Interviewer: The target is a DUF2383 domain-containing protein from Gallaecimonas: MRFKTVRDLIDHLAEAHLALSKLYQRLANHIDAERTRMMLHYLVDHEKGLSGQYSDYLKAHHSALDAWFDKAQDSDFIKKLTYVDLPGGASQQDVLALALKLDNQLLEEIEALVPLCPGQESRQVLEGTLKLAREAQHQFVHQTMRMQDL

The starting nanobody, numbered sequentially along its chain, is: QVQLVESGGGLVQAGDSLRLSCAASGRTSSIATTAWFRQAPGKEREFVAAIGEIGGPTYYADSVRGRFTISKDNAKNTVNLRMNSLKSEDTAIYYCAADRFYLILAPDDPELYSYWGQGTQVTVSS

In silico complex, binder last:
Amino acid sequence: MRFKTVRDLIDHLAEAHLALSKLYQRLANHIDAERTRMMLHYLVDHEKGLSGQYSDYLKAHHSALDAWFDKAQDSDFIKKLTYVDLPGGASQQDVLALALKLDNQLLEEIEALVPLCPGQESRQVLEGTLKLAREAQHQFVHQTMRMQDL
Amino acid sequence: QVQLVESGGGLVQAGDSLRLSCAASGRTSSIATTAWFRQAPGKEREFVAAIGEIGGPTYYADSVRGRFTISKDNAKNTVNLRMNSLKSEDTAIYYCAADRFYLILAPDDPELYSYWGQGTQVTVSS
């Protein structure tokens, strides 16, 4: 996907997190261990909820979302998810490592666009988006680590 | 970004063994799949072997299965290819490739790999 506007980025994040939810469901369908499947089911719901938050954000803002980045950026994130898998014997730690690597790639996409914002209002929107994304990552890392302790 | 440097190539005789290394530097924690490809003169680049970082699954081309072994040394950030029972048809430039995604559903597709080394020559004489 090519990001020309702030709206393009937020729409991409909504689509990417929905794609992550579908990936985690696909993994859960063939994972052997029940505890690992439960962690994947948590991630399914977490990602679906986050996708909804980005979609709702698009409804709440009008003018700041139409700002153009100084340079367009491209992402193959959603396309490459179709090649991602884990073996049936994957552990809870394998799932957490995968989820964190994938989420960090989306954080890096947001971070790369911050210096390309054309003004203060669009920069504030991206900084808020990054804060939301970081808080969401902290939440799932904390929850999945707690699930490993059970 | 990630830089990959191959080493261990050389001239050997048929039946010999050789060990190639791919050293990664830069943002190496982002690597999720590493592979070896090779290209003989006048031929297309062909897949040799791949390894996934999570869980360590390995994949091999049919032409090298049972003779070559791919492995990861996490402490050194190197991926190694041990090549046993070498044949003249193994003569090629060997390239290390890596990507940030776990490409285990298509580990043999060179277009999916974002990072490439410059290659190391392996020559097997009879």

Designer: All structures here, and all verdicts on whether binding rises, falls or holds, are computed rather than measured.

Interviewer: With D99->F and L105->D in its CDR3 loop, does the binder become less sticky toward the target?

Designer: Yes, it is predicted to be far less sticky. Binder D99 originally forms a salt bridge with target K80, while binder L105 rests against target Y83 and D85. The variant has no reliable placement. Removing a charge pair and putting an acid beside target D85 could both hurt. The starting design remains the incumbent, the best so far, on which the next variant is built.

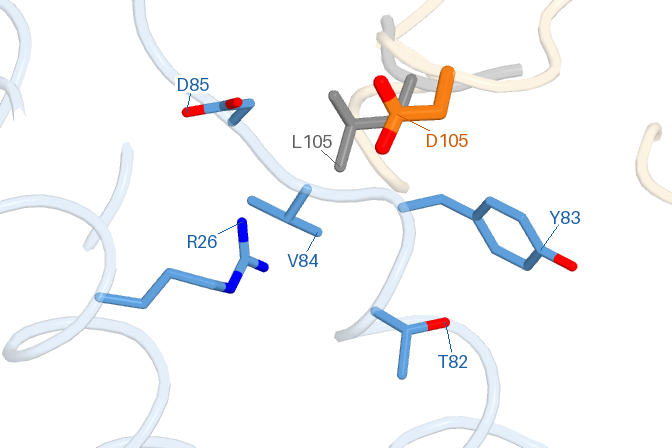
Binder L105->D near target Y83 and D85, with the old side chain gray, the new one orange and target residues blue. These views use one predicted model apiece and draw its polar contacts as dashes; a bond that most other predictions lack is treated as absent in the text.

Interviewer: Is it true that I104->L and S114->D, both in CDR3, would leave binding unaffected?

Designer: No, predicted binding rises, and this becomes the incumbent. Binder residue 104 keeps its backbone hydrogen bond with target Y83 and its contact with D85, but loses L86. Binder residue 114 trades a hydrogen bond to target K80 for a salt bridge, which may outweigh repulsion from nearby target D76. Binder D99 and F101 also gain packing against target K80 and L81, respectively. Neither substitution can take the credit alone.

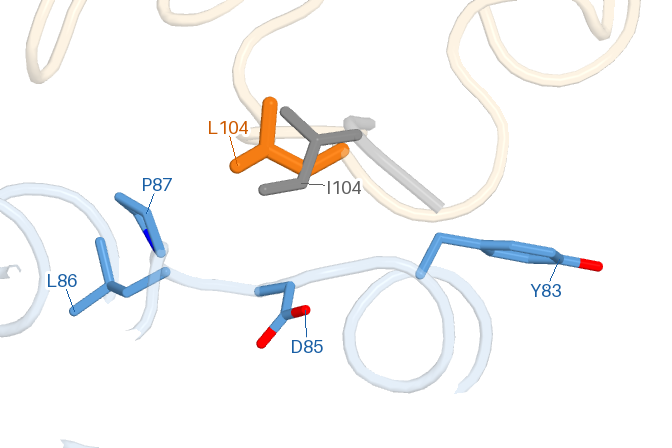
Binder I104->L beside target Y83, D85, L86 and P87.

Interviewer: Does the binder bind better with F101->L and A106->E in CDR3?

Designer: No, it is expected to bind far worse. Binder F101 nestles among target F77, K80, L81, L102 and Q105, and binder A106 meets target Y83. No trustworthy complex emerges afterward. Leucine may underfill the ring's largely hydrophobic site, and glutamate may be too large and polar for alanine's place.

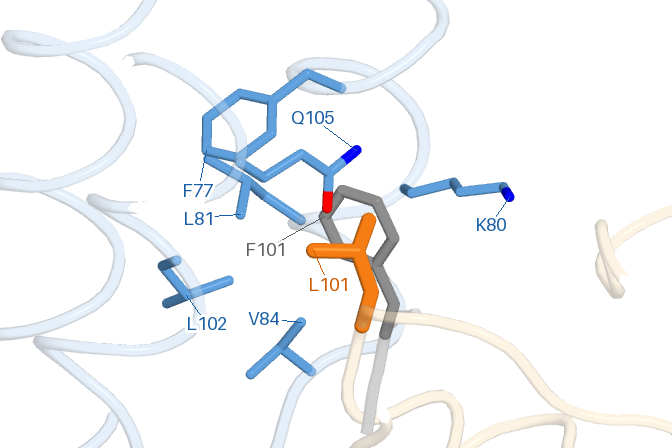
Binder F101->L among target F77, K80, L81, L102 and Q105.

Interviewer: Tell me whether L105->G with A106->G raises, lowers or preserves binding.

Designer: It sharply lowers computed binding. Both CDR3 residues lie against target Y83 in the incumbent, and the variant finds no convincing fit. Glycines remove that nonpolar surface and probably loosen the backbone that hydrogen-bonds to the tyrosine.

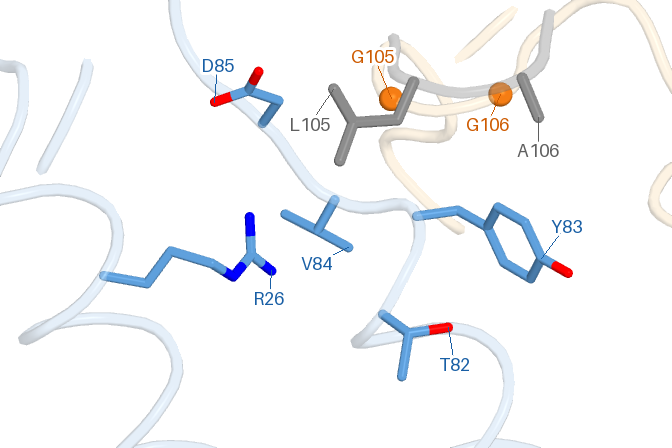
Binder L105->G and A106->G near target T82, Y83 and D85.

Interviewer: With L105->N alone, does the binder become less sticky?

Designer: Yes, far less sticky in the prediction. Asparagine retains the backbone bond and packing with target Y83 and adds a hydrogen bond to the backbone of target T82, but loses contact with D85. Binder Y102 picks up that aspartate, while binder D99 and F101 lose their recently gained packing. An extra hydrogen bond apparently cannot replace leucine's hydrophobic fit.

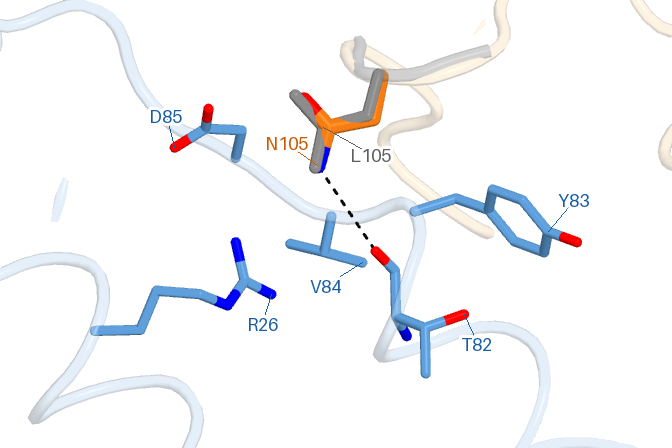
Binder L105->N near target T82, Y83 and D85.

Interviewer: Is it true that D99->W would leave binding unaffected?

Designer: No, modelled binding drops steeply. Binder D99 both touches target K80 and pairs with its charge, whereas the tryptophan variant has no dependable placement. Lost charge, added bulk or both could be responsible.

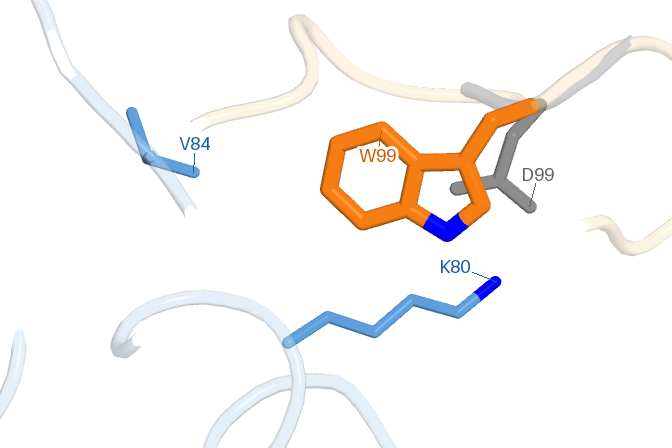
Binder D99->W, laid onto the incumbent's pose, near target K80 and V84.

Interviewer: Does it bind better with I54->R in CDR2 and L112->A in CDR3?

Designer: No, the prediction is far worse. Binder I54 lies across target D94, A97, L98 and K101, and binder L112 leans on target Y83 and makes a backbone hydrogen bond to K80. The new contacts are uncertain. Arginine might be repelled by target K101, while alanine could leave Y83 poorly covered.

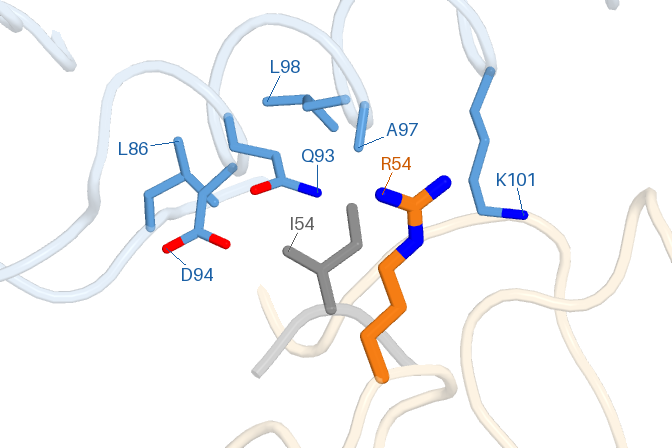
Binder I54->R, laid onto the incumbent's pose, near target D94, A97, L98 and K101.

Interviewer: Does A106->K with L112->I raise, lower or preserve binding?

Designer: It lowers predicted binding greatly. Both original binder residues contact target Y83, and no credible bound arrangement survives. A long, charged lysine and a leucine replaced by its differently branched isomer could each spoil the fit around that ring.

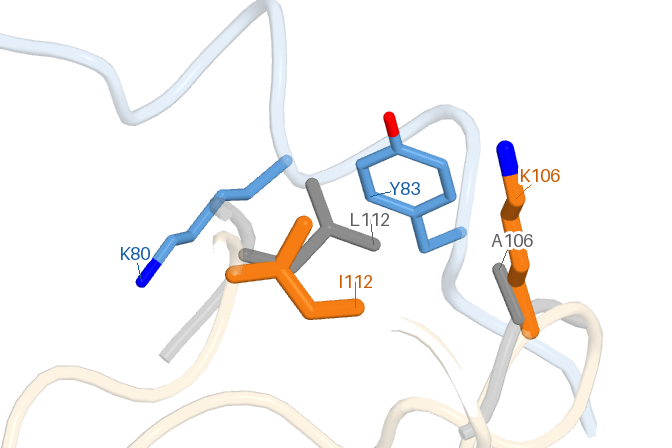
Binder A106->K and L112->I beside target K80 and Y83.

Interviewer: With just L112->Y, does the binder become less sticky?

Designer: Yes, it is computed to be much less sticky. Leucine's contacts with target K80 and Y83 give way to an unresolved interface. The space beside the target's tyrosine may not accommodate another ring.

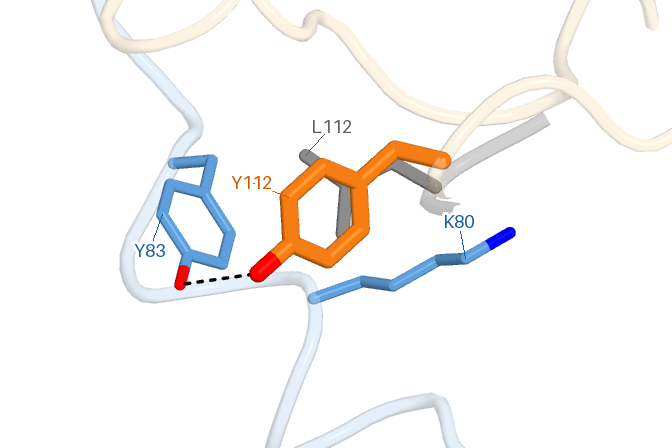
Binder L112->Y beside target K80 and Y83.

Interviewer: Would D99->E, together with the reversion L104->I, leave binding unaffected?

Designer: No, expected binding falls a long way. Binder E99 keeps the salt bridge to target K80 but no longer packs against it. Binder I104 keeps the contacts with target Y83 and D85, and binder Y102 gains one with D85. These small shifts do not explain so large a loss.

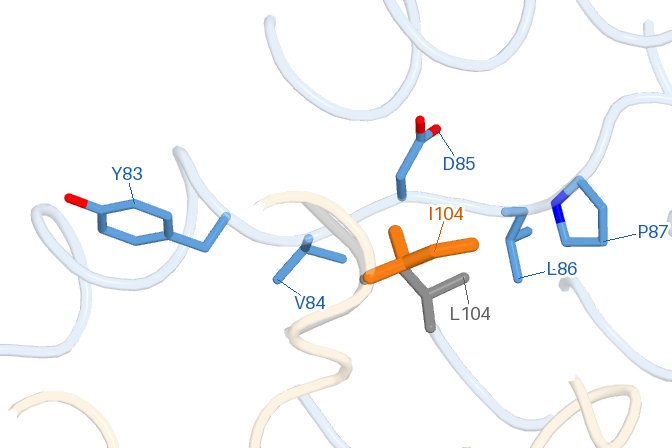
Binder L104->I near target Y83, D85, L86 and P87.

Interviewer: Does the binder bind better with R100->E in CDR3?

Designer: No, it is predicted to bind worse. The backbone hydrogen bond to target Q105 stays, but packing there goes, and a salt bridge with target E108 becomes an encounter between like charges, the likely cause. Elsewhere, binder I54 gains contact with target L86, and binder D99 loses packing against target K80.

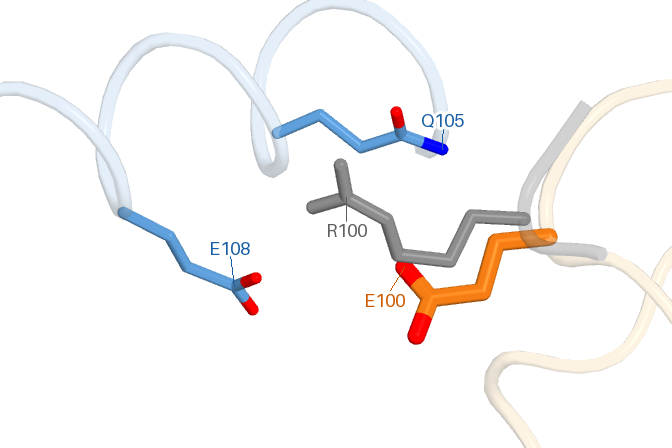
Binder R100->E beside target Q105 and E108.

Interviewer: Tell me whether S30->T in CDR1 raises, lowers or preserves binding.

Designer: It raises computed binding and joins the incumbent. Serine and threonine alike only graze target K101. Binder Y102 gains contact with target D85, while binder D99 loses packing against target K80. The contacts offer no clear reason for the gain.

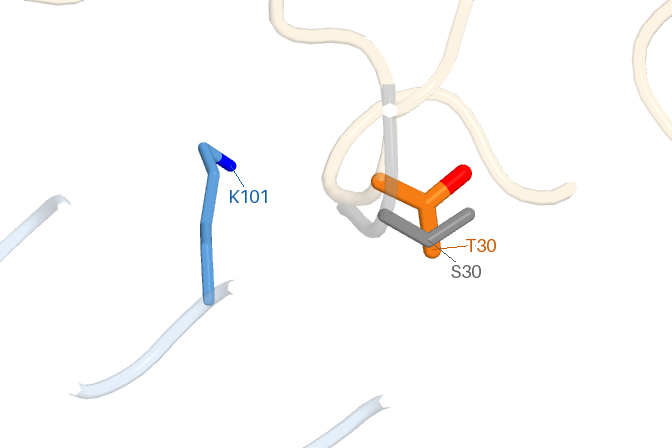
Binder S30->T near target K101.

Interviewer: With L103->Q and L112->I in CDR3, does the binder become less sticky?

Designer: Yes, far less sticky as modelled. It also sits differently on the target. Binder residue 103 goes from brushing target Y83 to sharing a backbone hydrogen bond with it, but binder residue 112 loses its hold on target K80 and Y83. Both variants containing L112->I fare badly, though neither isolates it.

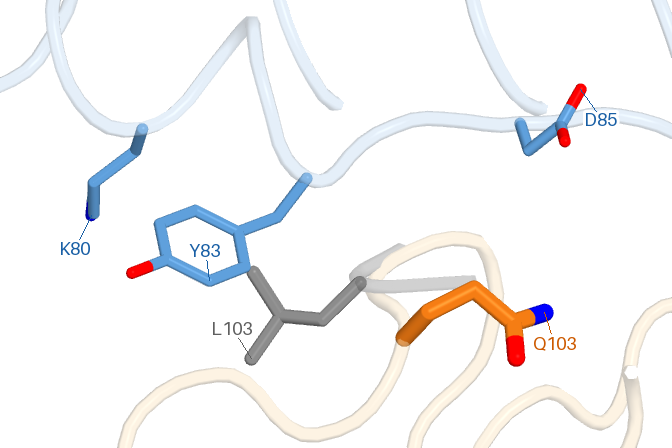
Binder L103->Q near target K80, Y83 and D85.

Interviewer: Is it true that G55->N in CDR2 and F101->W in CDR3 would leave binding unaffected?

Designer: No, predicted binding drops heavily. Binder G55 scarcely reaches target D94, while binder F101 is surrounded by target F77, K80, L81, V84, L102 and Q105. The variant cannot be placed with confidence. Tryptophan may overfill that site, or CDR2 may need glycine's flexibility.

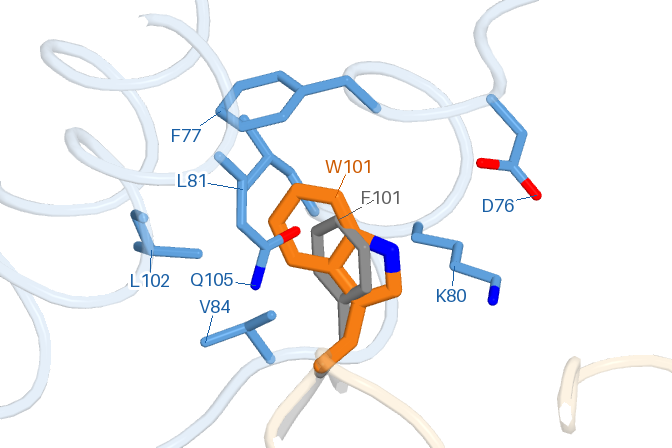
Binder F101->W among target F77, K80, L81, V84, L102 and Q105.

Interviewer: Does the binder bind better with Y102->L in CDR3?

Designer: Yes, it is predicted to bind far better, and this becomes the incumbent. The tyrosine lies against target D85 and L86, whereas leucine meets target L98. A compact nonpolar side chain plausibly suits that hydrophobic spot on the helix, and it may spare the aspartate from being shielded from water.

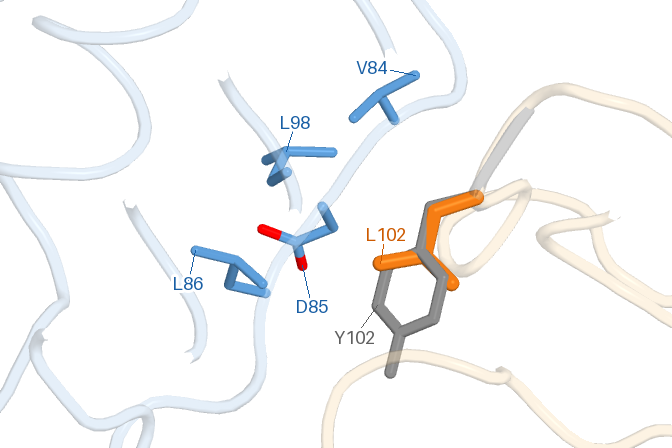
Binder Y102->L near target D85, L86 and L98.

Interviewer: Does L102->S in the binder raise, lower or preserve binding?

Designer: It lowers modelled binding. Serine only skims target Y83, V84, D85 and L98, supporting the idea that leucine's packing against L98 matters.

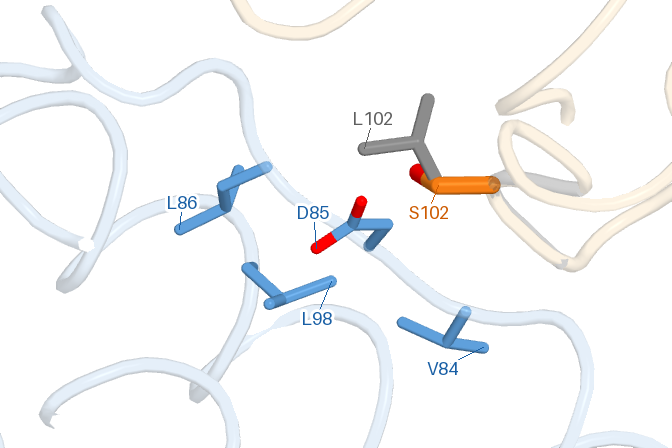
Binder L102->S near target V84, D85, L86 and L98.

Interviewer: Which design is best overall?

Designer: The one carrying S30->T, Y102->L, I104->L and S114->D, which has a confidently modelled interface and far better predicted binding than the start: QVQLVESGGGLVQAGDSLRLSCAASGRTSTIATTAWFRQAPGKEREFVAAIGEIGGPTYYADSVRGRFTISKDNAKNTVNLRMNSLKSEDTAIYYCAADRFLLLLAPDDPELYDYWGQGTQVTVSS

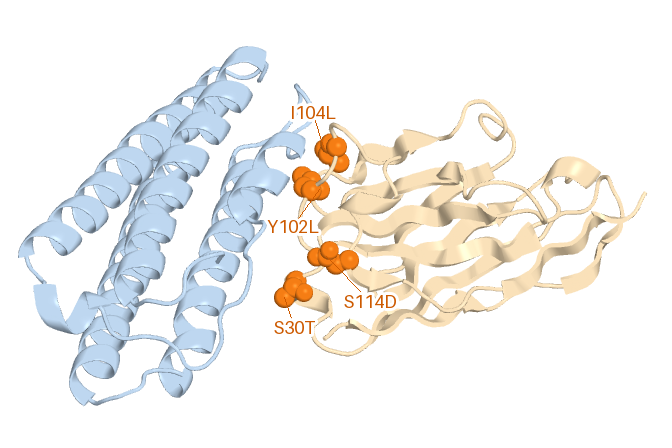
The final complex, with the target pale blue, the binder pale orange and side chains that differ from the start as orange spheres.

Interviewer: What does this target want from a binder?

Designer: The predictions favor a closely fitted, hydrophobic CDR3. Binder F101 fills the site around target F77, L81 and L102, and the binder's own L102 reaches target L98, alongside I54 from CDR2. The backbone of binder L104 and L105 pairs with target Y83, which binder L105, A106 and L112 also pack around.

They also favor complementary charges: binder aspartates at 99 and 114 for target K80, and arginines at 27 and 100 on the side of target E108, although only R27 keeps that salt bridge in the final model. Threonine is preferred to serine at binder position 30, for unclear reasons.

In the binder, they argue against asparagine at 105, serine or tyrosine at 102, glutamate at 100 and bulky rings at 99 or 112. Resizing binder F101 or A106 also looks risky, though that evidence comes only from paired substitutions.